Q: The target is a YbjQ family protein from an unclassified Streptomyces, possibly one domain of it.

Target sequence: MSPTRAEKKERQLREQQLKEAYSAHTGFYSATLDAPPHPHTALGLAVGGQQLSAIEAVVSMQAYARARGADGVLGVSICSVPTIPASFVAYGTAVKWAEQAEEE

Starting nanobody, numbered sequentially: QVQLQESGGGLVQPGGSLRLSCAASGSISSHFAMGWYRQAPGKQREPVAISVRGGNTYYAEPVKGRFTISRDNAQNKVYLQMNSLKPEDTAVYYCWLYNLRRDRESWGQGTQVTVSS

Predicted complex (target, then binder):
């Protein structure tokens, strides 16, 4: 009944890919800590839809933030919802990078 | 990689309507997010409407109440119904799909929408 070594390797790779998608993605930053990588302006709350996995909840929140013209989401939180099966909602503060010229 | 072909653009008078269609070369049921962006001359490409798995849809503020995004997973198509068009809606409209598992975006080549009297 144990998974093969090849199955374990594929699972580890998939887990790494999910972690990378969760933490950073193609110019759309999301972080659980308020650690601003750039100067920014807050646009307000970003709230995703209810999803069956945490990473899907994060991407749903990112879609909300994208539609508001945001560049990222800071202070991300993920809540579990006691549905059957369990589900998740992600939310945070939508932000726009204040990429002002430094010489200004 | 999925190829996207937009259609339905054209010239329309202010107050008119157009329906954009985006045909995908493969199944879109595995794509977590899909939507429409637009780019007017001299401006950055901006989001218009995004649909996420689970039924959530999000709209840019200038188009709320006028535009409606929809999808047909069986036919692998994404639609944008545009009503009450204004000259400021003039742009090239791009279909967009996001594959979560591959962390990959797919873009169409764009279809021109021109709103003028």

A: Every structure and effect on binding here is predicted by a model rather than measured.

Q: What does the nanobody edit Phe32Ile+Ile50Ser+Tyr58Asn+Tyr98Asp do?

A: Computed binding goes down sharply, and no reliable pose remains. Four large side chains shrink at once, including Ile50, which lay against target Ala63 and Arg66, and Tyr58, which covered target Ala63 and Tyr64. Lost packing is a likely cause, but no one edit can be blamed.

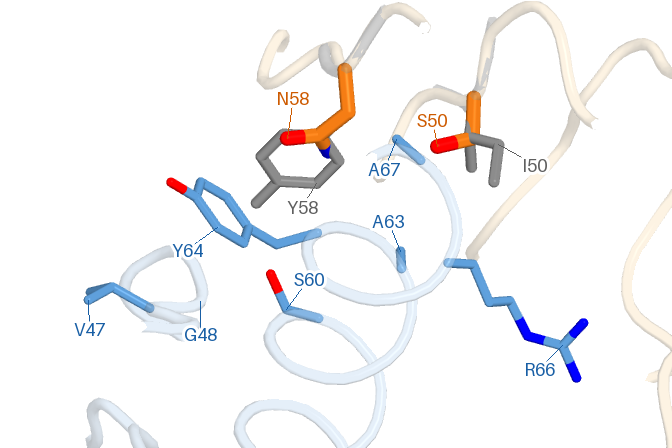
Tyr58Asn and Ile50Ser on the parent's pose near target Ser60, Ala63, Tyr64 and Arg66, with old side chains gray, new ones orange and target residues blue. Dashes in these pictures mark polar contacts in a single prediction; the text goes by what most predictions agree on, which may be fewer bonds.

Q: And Phe32Leu+Leu100Tyr, in CDR1 and CDR3?

A: Predicted affinity increases, making this the parent. Leu32 keeps target Glu56 and Val59 but leaves Gln51. Tyr100 retains leucine's packing on target Ile55 and Glu56, adds Val59 and hydrogen-bonds to Glu56. A ring with a hydroxyl may suit this partly polar patch, though the edits share the credit.

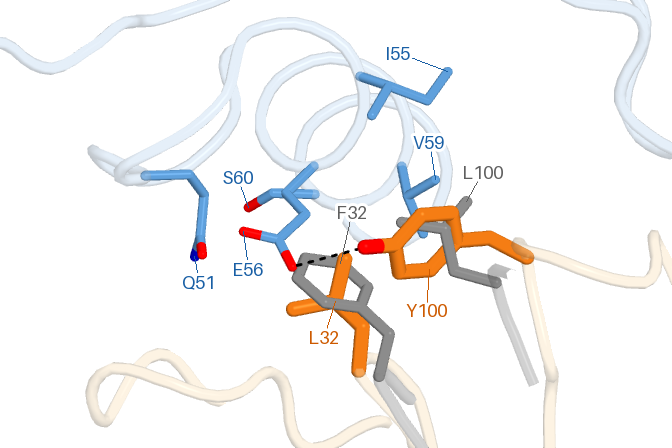
Leu100Tyr and Phe32Leu with target Gln51, Ile55, Glu56 and Val59.

Q: How does Ile50Leu+Trp96Phe+Tyr100Pro+Glu105Pro fare?

A: It is computed to be strongly unfavorable, with no dependable placement. Binder Ile50, Trp96 and Glu105 all met target Arg66, Glu105 through a salt bridge. The prolines remove that charge and the Tyr100 ring, and may also distort CDR3.

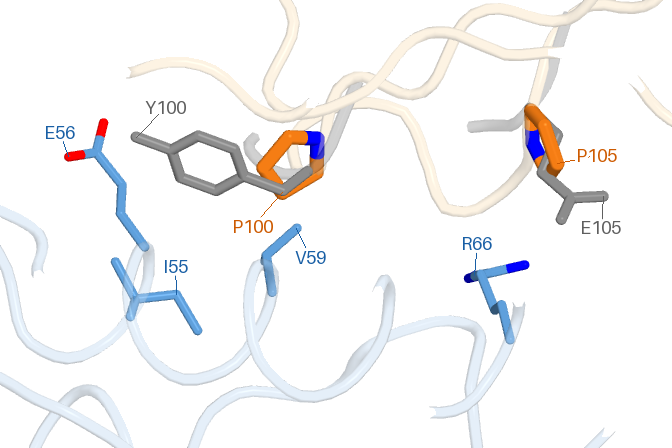
Tyr100Pro and Glu105Pro on the parent's pose, beside target Ile55, Glu56, Val59 and Arg66.

Q: What about Asp103Asn in CDR3?

A: Computed binding stays about level, so the parent is kept. Both side chains rest on target Thr26, with a hydrogen bond to the Gly27 backbone, suggesting the charge is dispensable.

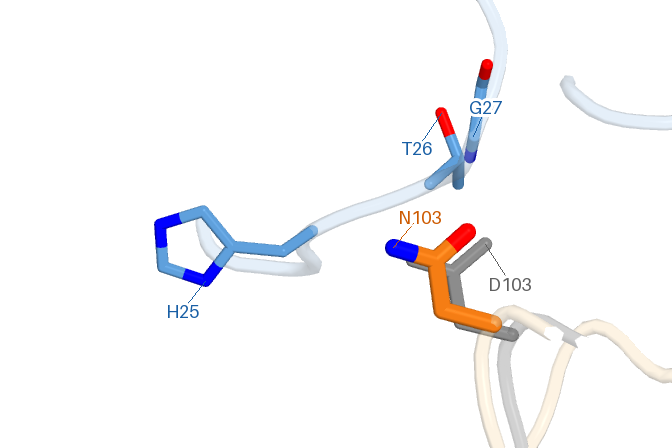
Asp103Asn next to target His25, Thr26 and Gly27.

Q: What comes of Val52Leu+Tyr100Leu?

A: Predicted affinity decreases steeply, and the pose becomes uncertain. Binder Val52 sat against target Ser60, and Tyr100 supplied a hydrogen bond that leucine cannot. Since the starting design managed with Leu100, suspicion falls more on position 52.

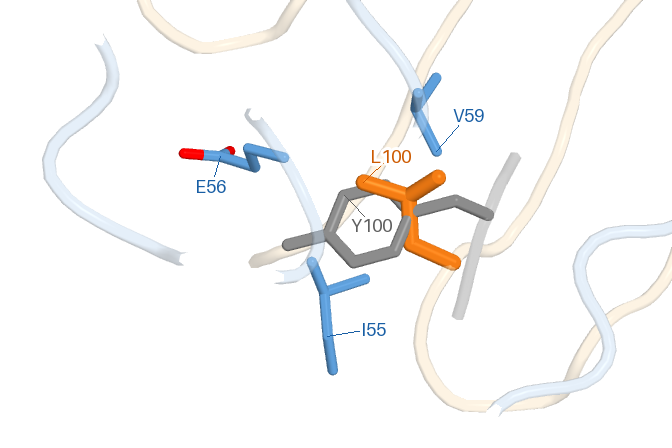
Tyr100Leu with target Ile55, Glu56 and Val59.

Q: And Asn56Asp in CDR2?

A: Predicted affinity is essentially unchanged, and the edit is not kept. Asparagine only grazed the target, while aspartate hydrogen-bonds to its Gln51 and Ser60. Binder Tyr98 and Tyr100 lose packing on target Val59 and Glu56 respectively, perhaps cancelling the gain.

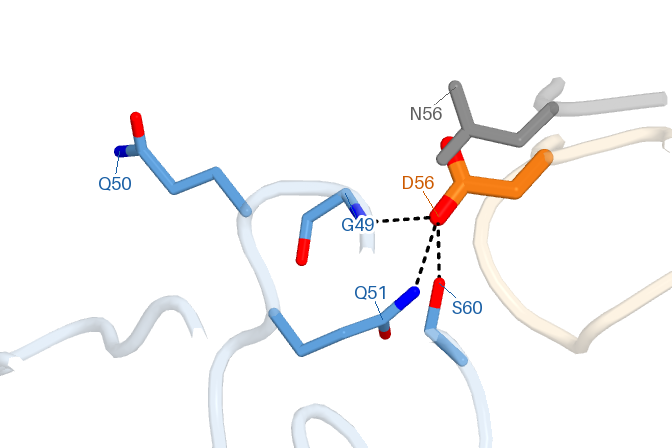
Asn56Asp beside target Gly49, Gln50, Gln51 and Ser60.

Q: What does Val52Thr+Arg53His+Tyr59Met+Tyr100His give?

A: Computed binding goes far down, without a credible complex. In the parent, Arg53 formed a salt bridge with target Glu56 and Tyr100 hydrogen-bonded to it. Shorter, mostly neutral histidines may replace neither, although the other edits could contribute.

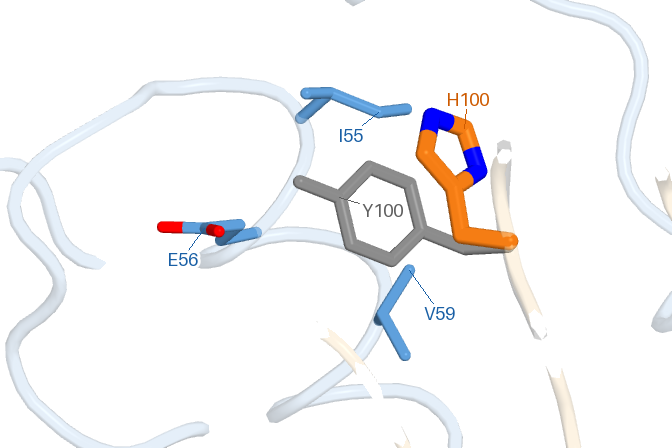
Tyr100His on the parent's pose, with target Ile55, Glu56 and Val59.

Q: What happens with Tyr58Trp in CDR2?

A: The edit is computed to be highly unfavorable, leaving no trustworthy pose. Tyrosine hydrogen-bonded to target Ser60 and the Gly49 backbone while lying on Ala63 and Tyr64. Tryptophan is bulkier and lacks the hydroxyl, so it probably cannot fill both roles.

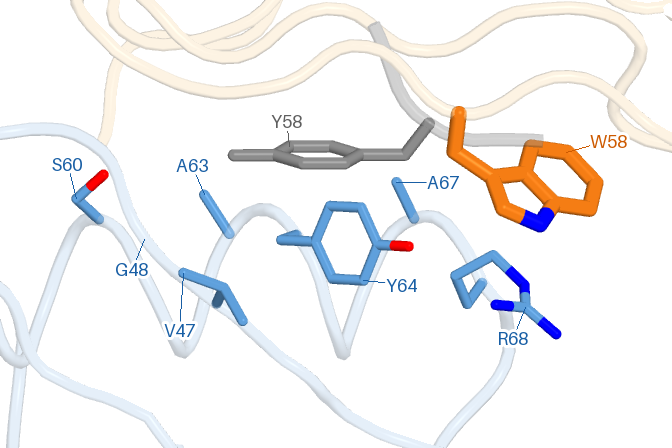
Tyr58Trp among target Gly48, Ser60, Ala63 and Tyr64.

Q: And Val52Leu alone?

A: Predicted affinity decreases greatly, with no settled pose. Valine fitted against target Ser60, where a longer side chain may lack room. This edit could by itself explain the earlier result with Tyr100Leu.

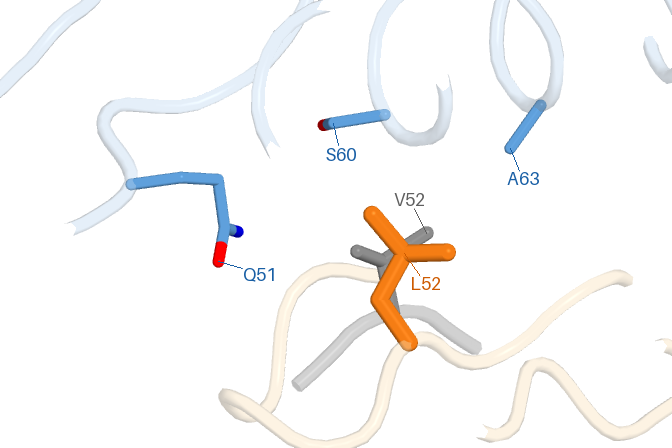
Val52Leu on the parent's pose, near target Gln51, Ser60 and Ala63.

Q: How about Asp103Leu?

A: Computed binding goes down heavily, and the placement is unreliable. Aspartate and asparagine both allowed a hydrogen bond to the target's Gly27 backbone. Leucine's side chain cannot offer one, so this spot seems to prefer a small polar group.

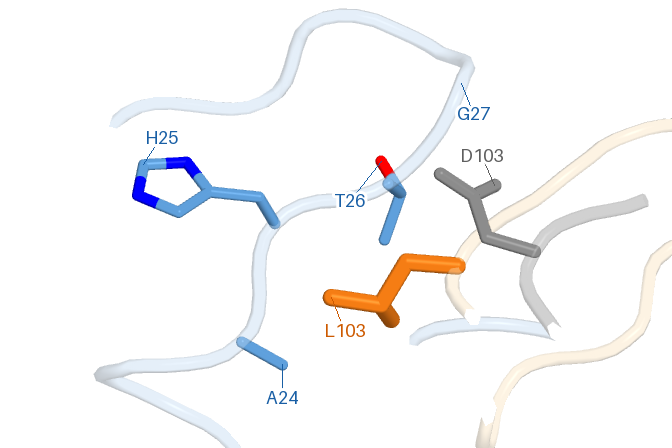
Asp103Leu with target Ala24, His25, Thr26 and Gly27.

Q: What does His31Ile+Asn56Asp+Tyr98Asp+Asp103Asn do?

A: It is computed to be favorable and becomes the parent. Asp98 gives up tyrosine's contacts with target Gly27 and Val59 for a salt bridge to Arg66. Asp56 hydrogen-bonds to target Gly49, Gln51 and Ser60, Asn103 adds target His25, and position 31 has no stable contact either way. The edits at 56 and 103 were neutral alone, so the salt bridge is a plausible but unisolated cause.

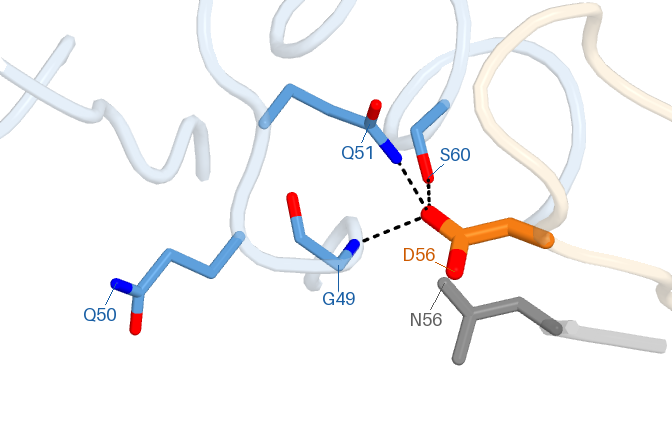
Asn56Asp with target Gly49, Gln50, Gln51 and Ser60.

Q: And reverting with Leu32Phe+Asp98Tyr?

A: Predicted affinity decreases. Phe32 adds target Glu56 and Tyr98 meets Thr26 and Gly27, but target Arg66 loses both the salt bridge and its hydrogen bond with binder Tyr37. That fits a role for Asp98, though Phe32 may also cost something.

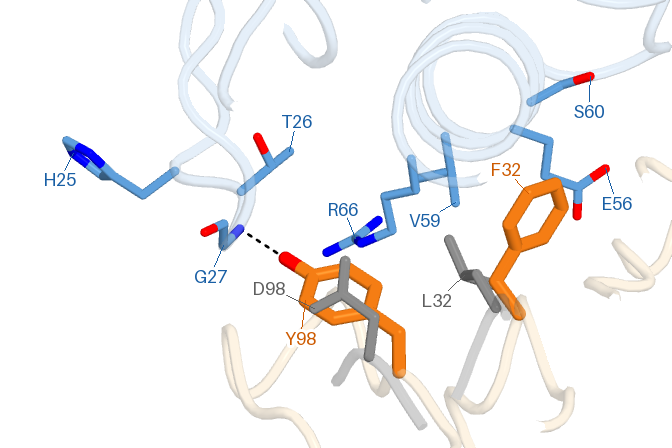
Asp98Tyr and Leu32Phe with target Thr26, Gly27, Glu56, Val59 and Arg66.

Q: What follows from Ala33Gly+Ile50Leu+Asp56Ser+Tyr100Trp?

A: Computed binding goes down a long way, and no clear pose emerges. The edits shorten the hydrogen-bonding Asp56, reshape Ile50 against target Arg66 and enlarge a ring already touching target Ala24, Thr26, Ile55 and Val59. Their effects cannot be separated.

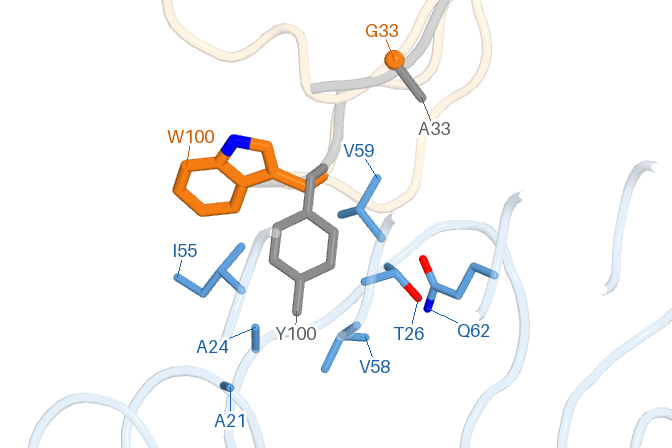
Tyr100Trp and Ala33Gly on the parent's pose, near target Ala24, Thr26, Ile55 and Val59.

Q: What about Ala33Ile in CDR1?

A: Computed binding goes up, and the edit is carried forward. Alanine scarcely reached target Val59, whereas isoleucine packs against it, a natural hydrophobic pairing. Binder Leu32 also gains target Ala21 and Ala24, while Val52 loses its packing and Tyr37 its hydrogen bond. The benefit may therefore involve a wider resettling.

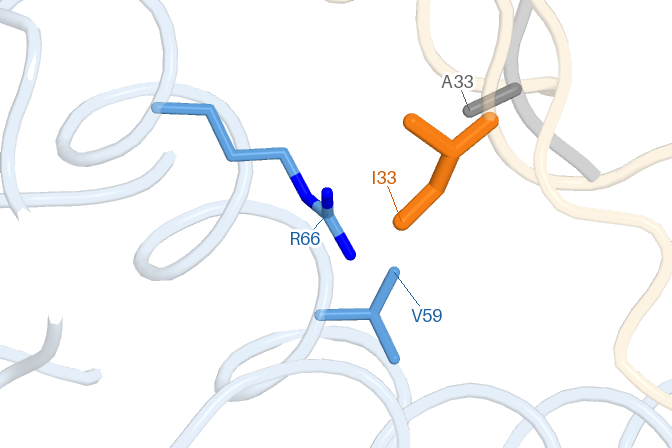
Ala33Ile with target Val59 and Arg66, the old binder overlaid on the new pose.

Q: And Leu32Phe+Ile33Ala+Arg53Leu+Asp98Tyr?

A: This is computed to be very unfavorable. The nanobody shifts, with Phe32 leaving target Ala21 and Ala24 and Ala33 hardly reaching Val59. Two salt bridges disappear, from Arg53 to target Glu20 and from Asp98 to target Arg66. A new one between binder Glu105 and target Arg66 apparently cannot compensate.

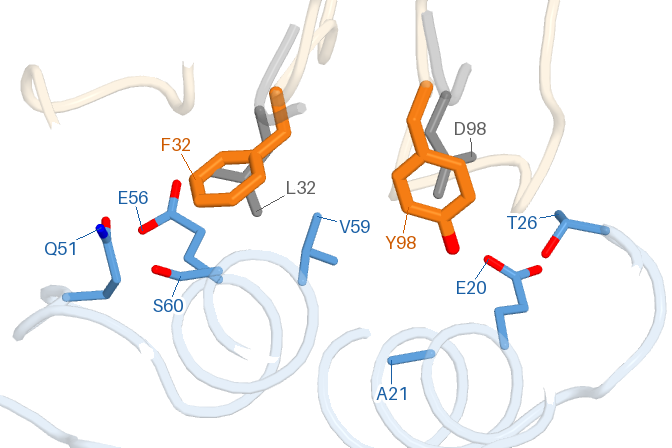
Leu32Phe and Asp98Tyr with target Ala21, Thr26, Glu56 and Val59, the old binder overlaid on the new pose.

Q: How does Ile33Ala+Asp56Thr turn out?

A: Predicted affinity decreases markedly. The pose moves as position 33 loses its hold on target Val59, and Thr56 keeps the bond to target Gln51 but not Ser60. The drop exceeds what restoring Ala33 would suggest, so threonine probably adds to it.

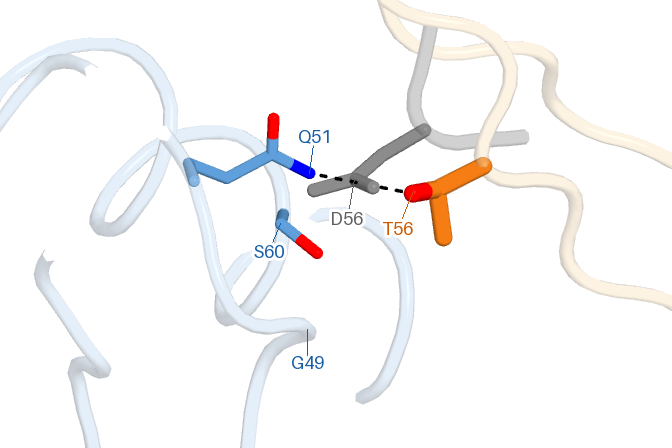
Asp56Thr beside target Gly49, Gln51 and Ser60.

Q: And Leu32Phe+Ile33Ala?

A: Computed binding goes down. In a shifted pose, Phe32 trades target Ala21 and Ala24 for Ile55 and Glu56, Ala33 merely brushes Val59, and binder Arg53 switches from target Glu20 to Glu56. Undoing Ala33Ile likely explains at least part of the loss.

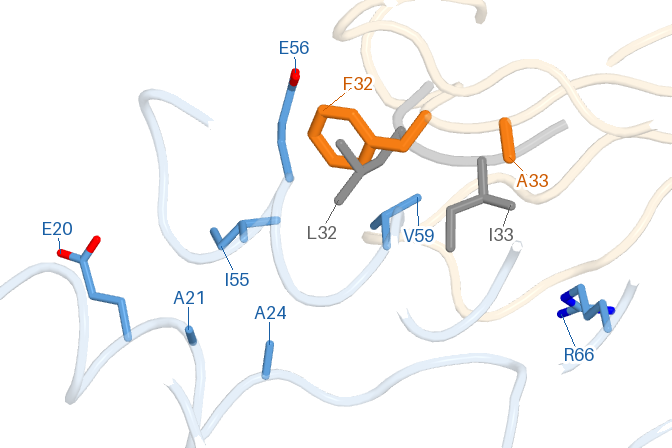
Leu32Phe and Ile33Ala with target Ala21, Ala24, Ile55, Glu56 and Val59.

Q: Which design is best overall?

A: The one carrying His31Ile+Phe32Leu+Ala33Ile+Asn56Asp+Tyr98Asp+Leu100Tyr+Asp103Asn. Its predicted affinity is far above the start's, and its interface is modelled with confidence.

Its sequence: QVQLQESGGGLVQPGGSLRLSCAASGSISSILIMGWYRQAPGKQREPVAISVRGGDTYYAEPVKGRFTISRDNAQNKVYLQMNSLKPEDTAVYYCWLDNYRRNRESWGQGTQVTVSS

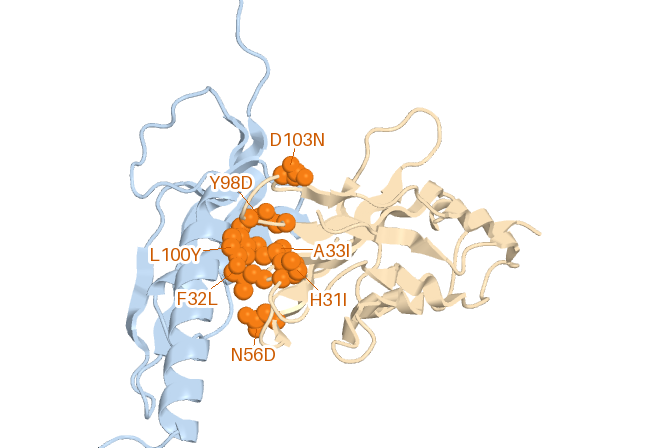
The whole final complex, with the target pale blue, the binder pale orange and side chains that differ from the start as orange spheres.

Q: What does this target want from a binder?

A: The predictions favor hydrophobic packing flanked by complementary charges. Aliphatic binder residues Leu32 and Ile33 cover target Val59, with Leu32 also reaching Ala21 and Ala24. Binder Tyr100 lies on target Glu20, Ser23 and Ala24. Target Arg66 takes packing from binder Pro47, Ile50 and Trp96 and an acid at position 98, while target Glu20 pairs with binder Arg53 and Arg101. Around target Ser60, the favored partners are the hydrogen-bonding Asp56 and Tyr58.

The clearest things to avoid in the binder are leucine at 52 or 103, tryptophan at 58 and a return to alanine at 33. CDR3 prolines and replacements for Ile50, Arg53 or Asp56 also look unfavorable in the predictions, but only in combination with other edits.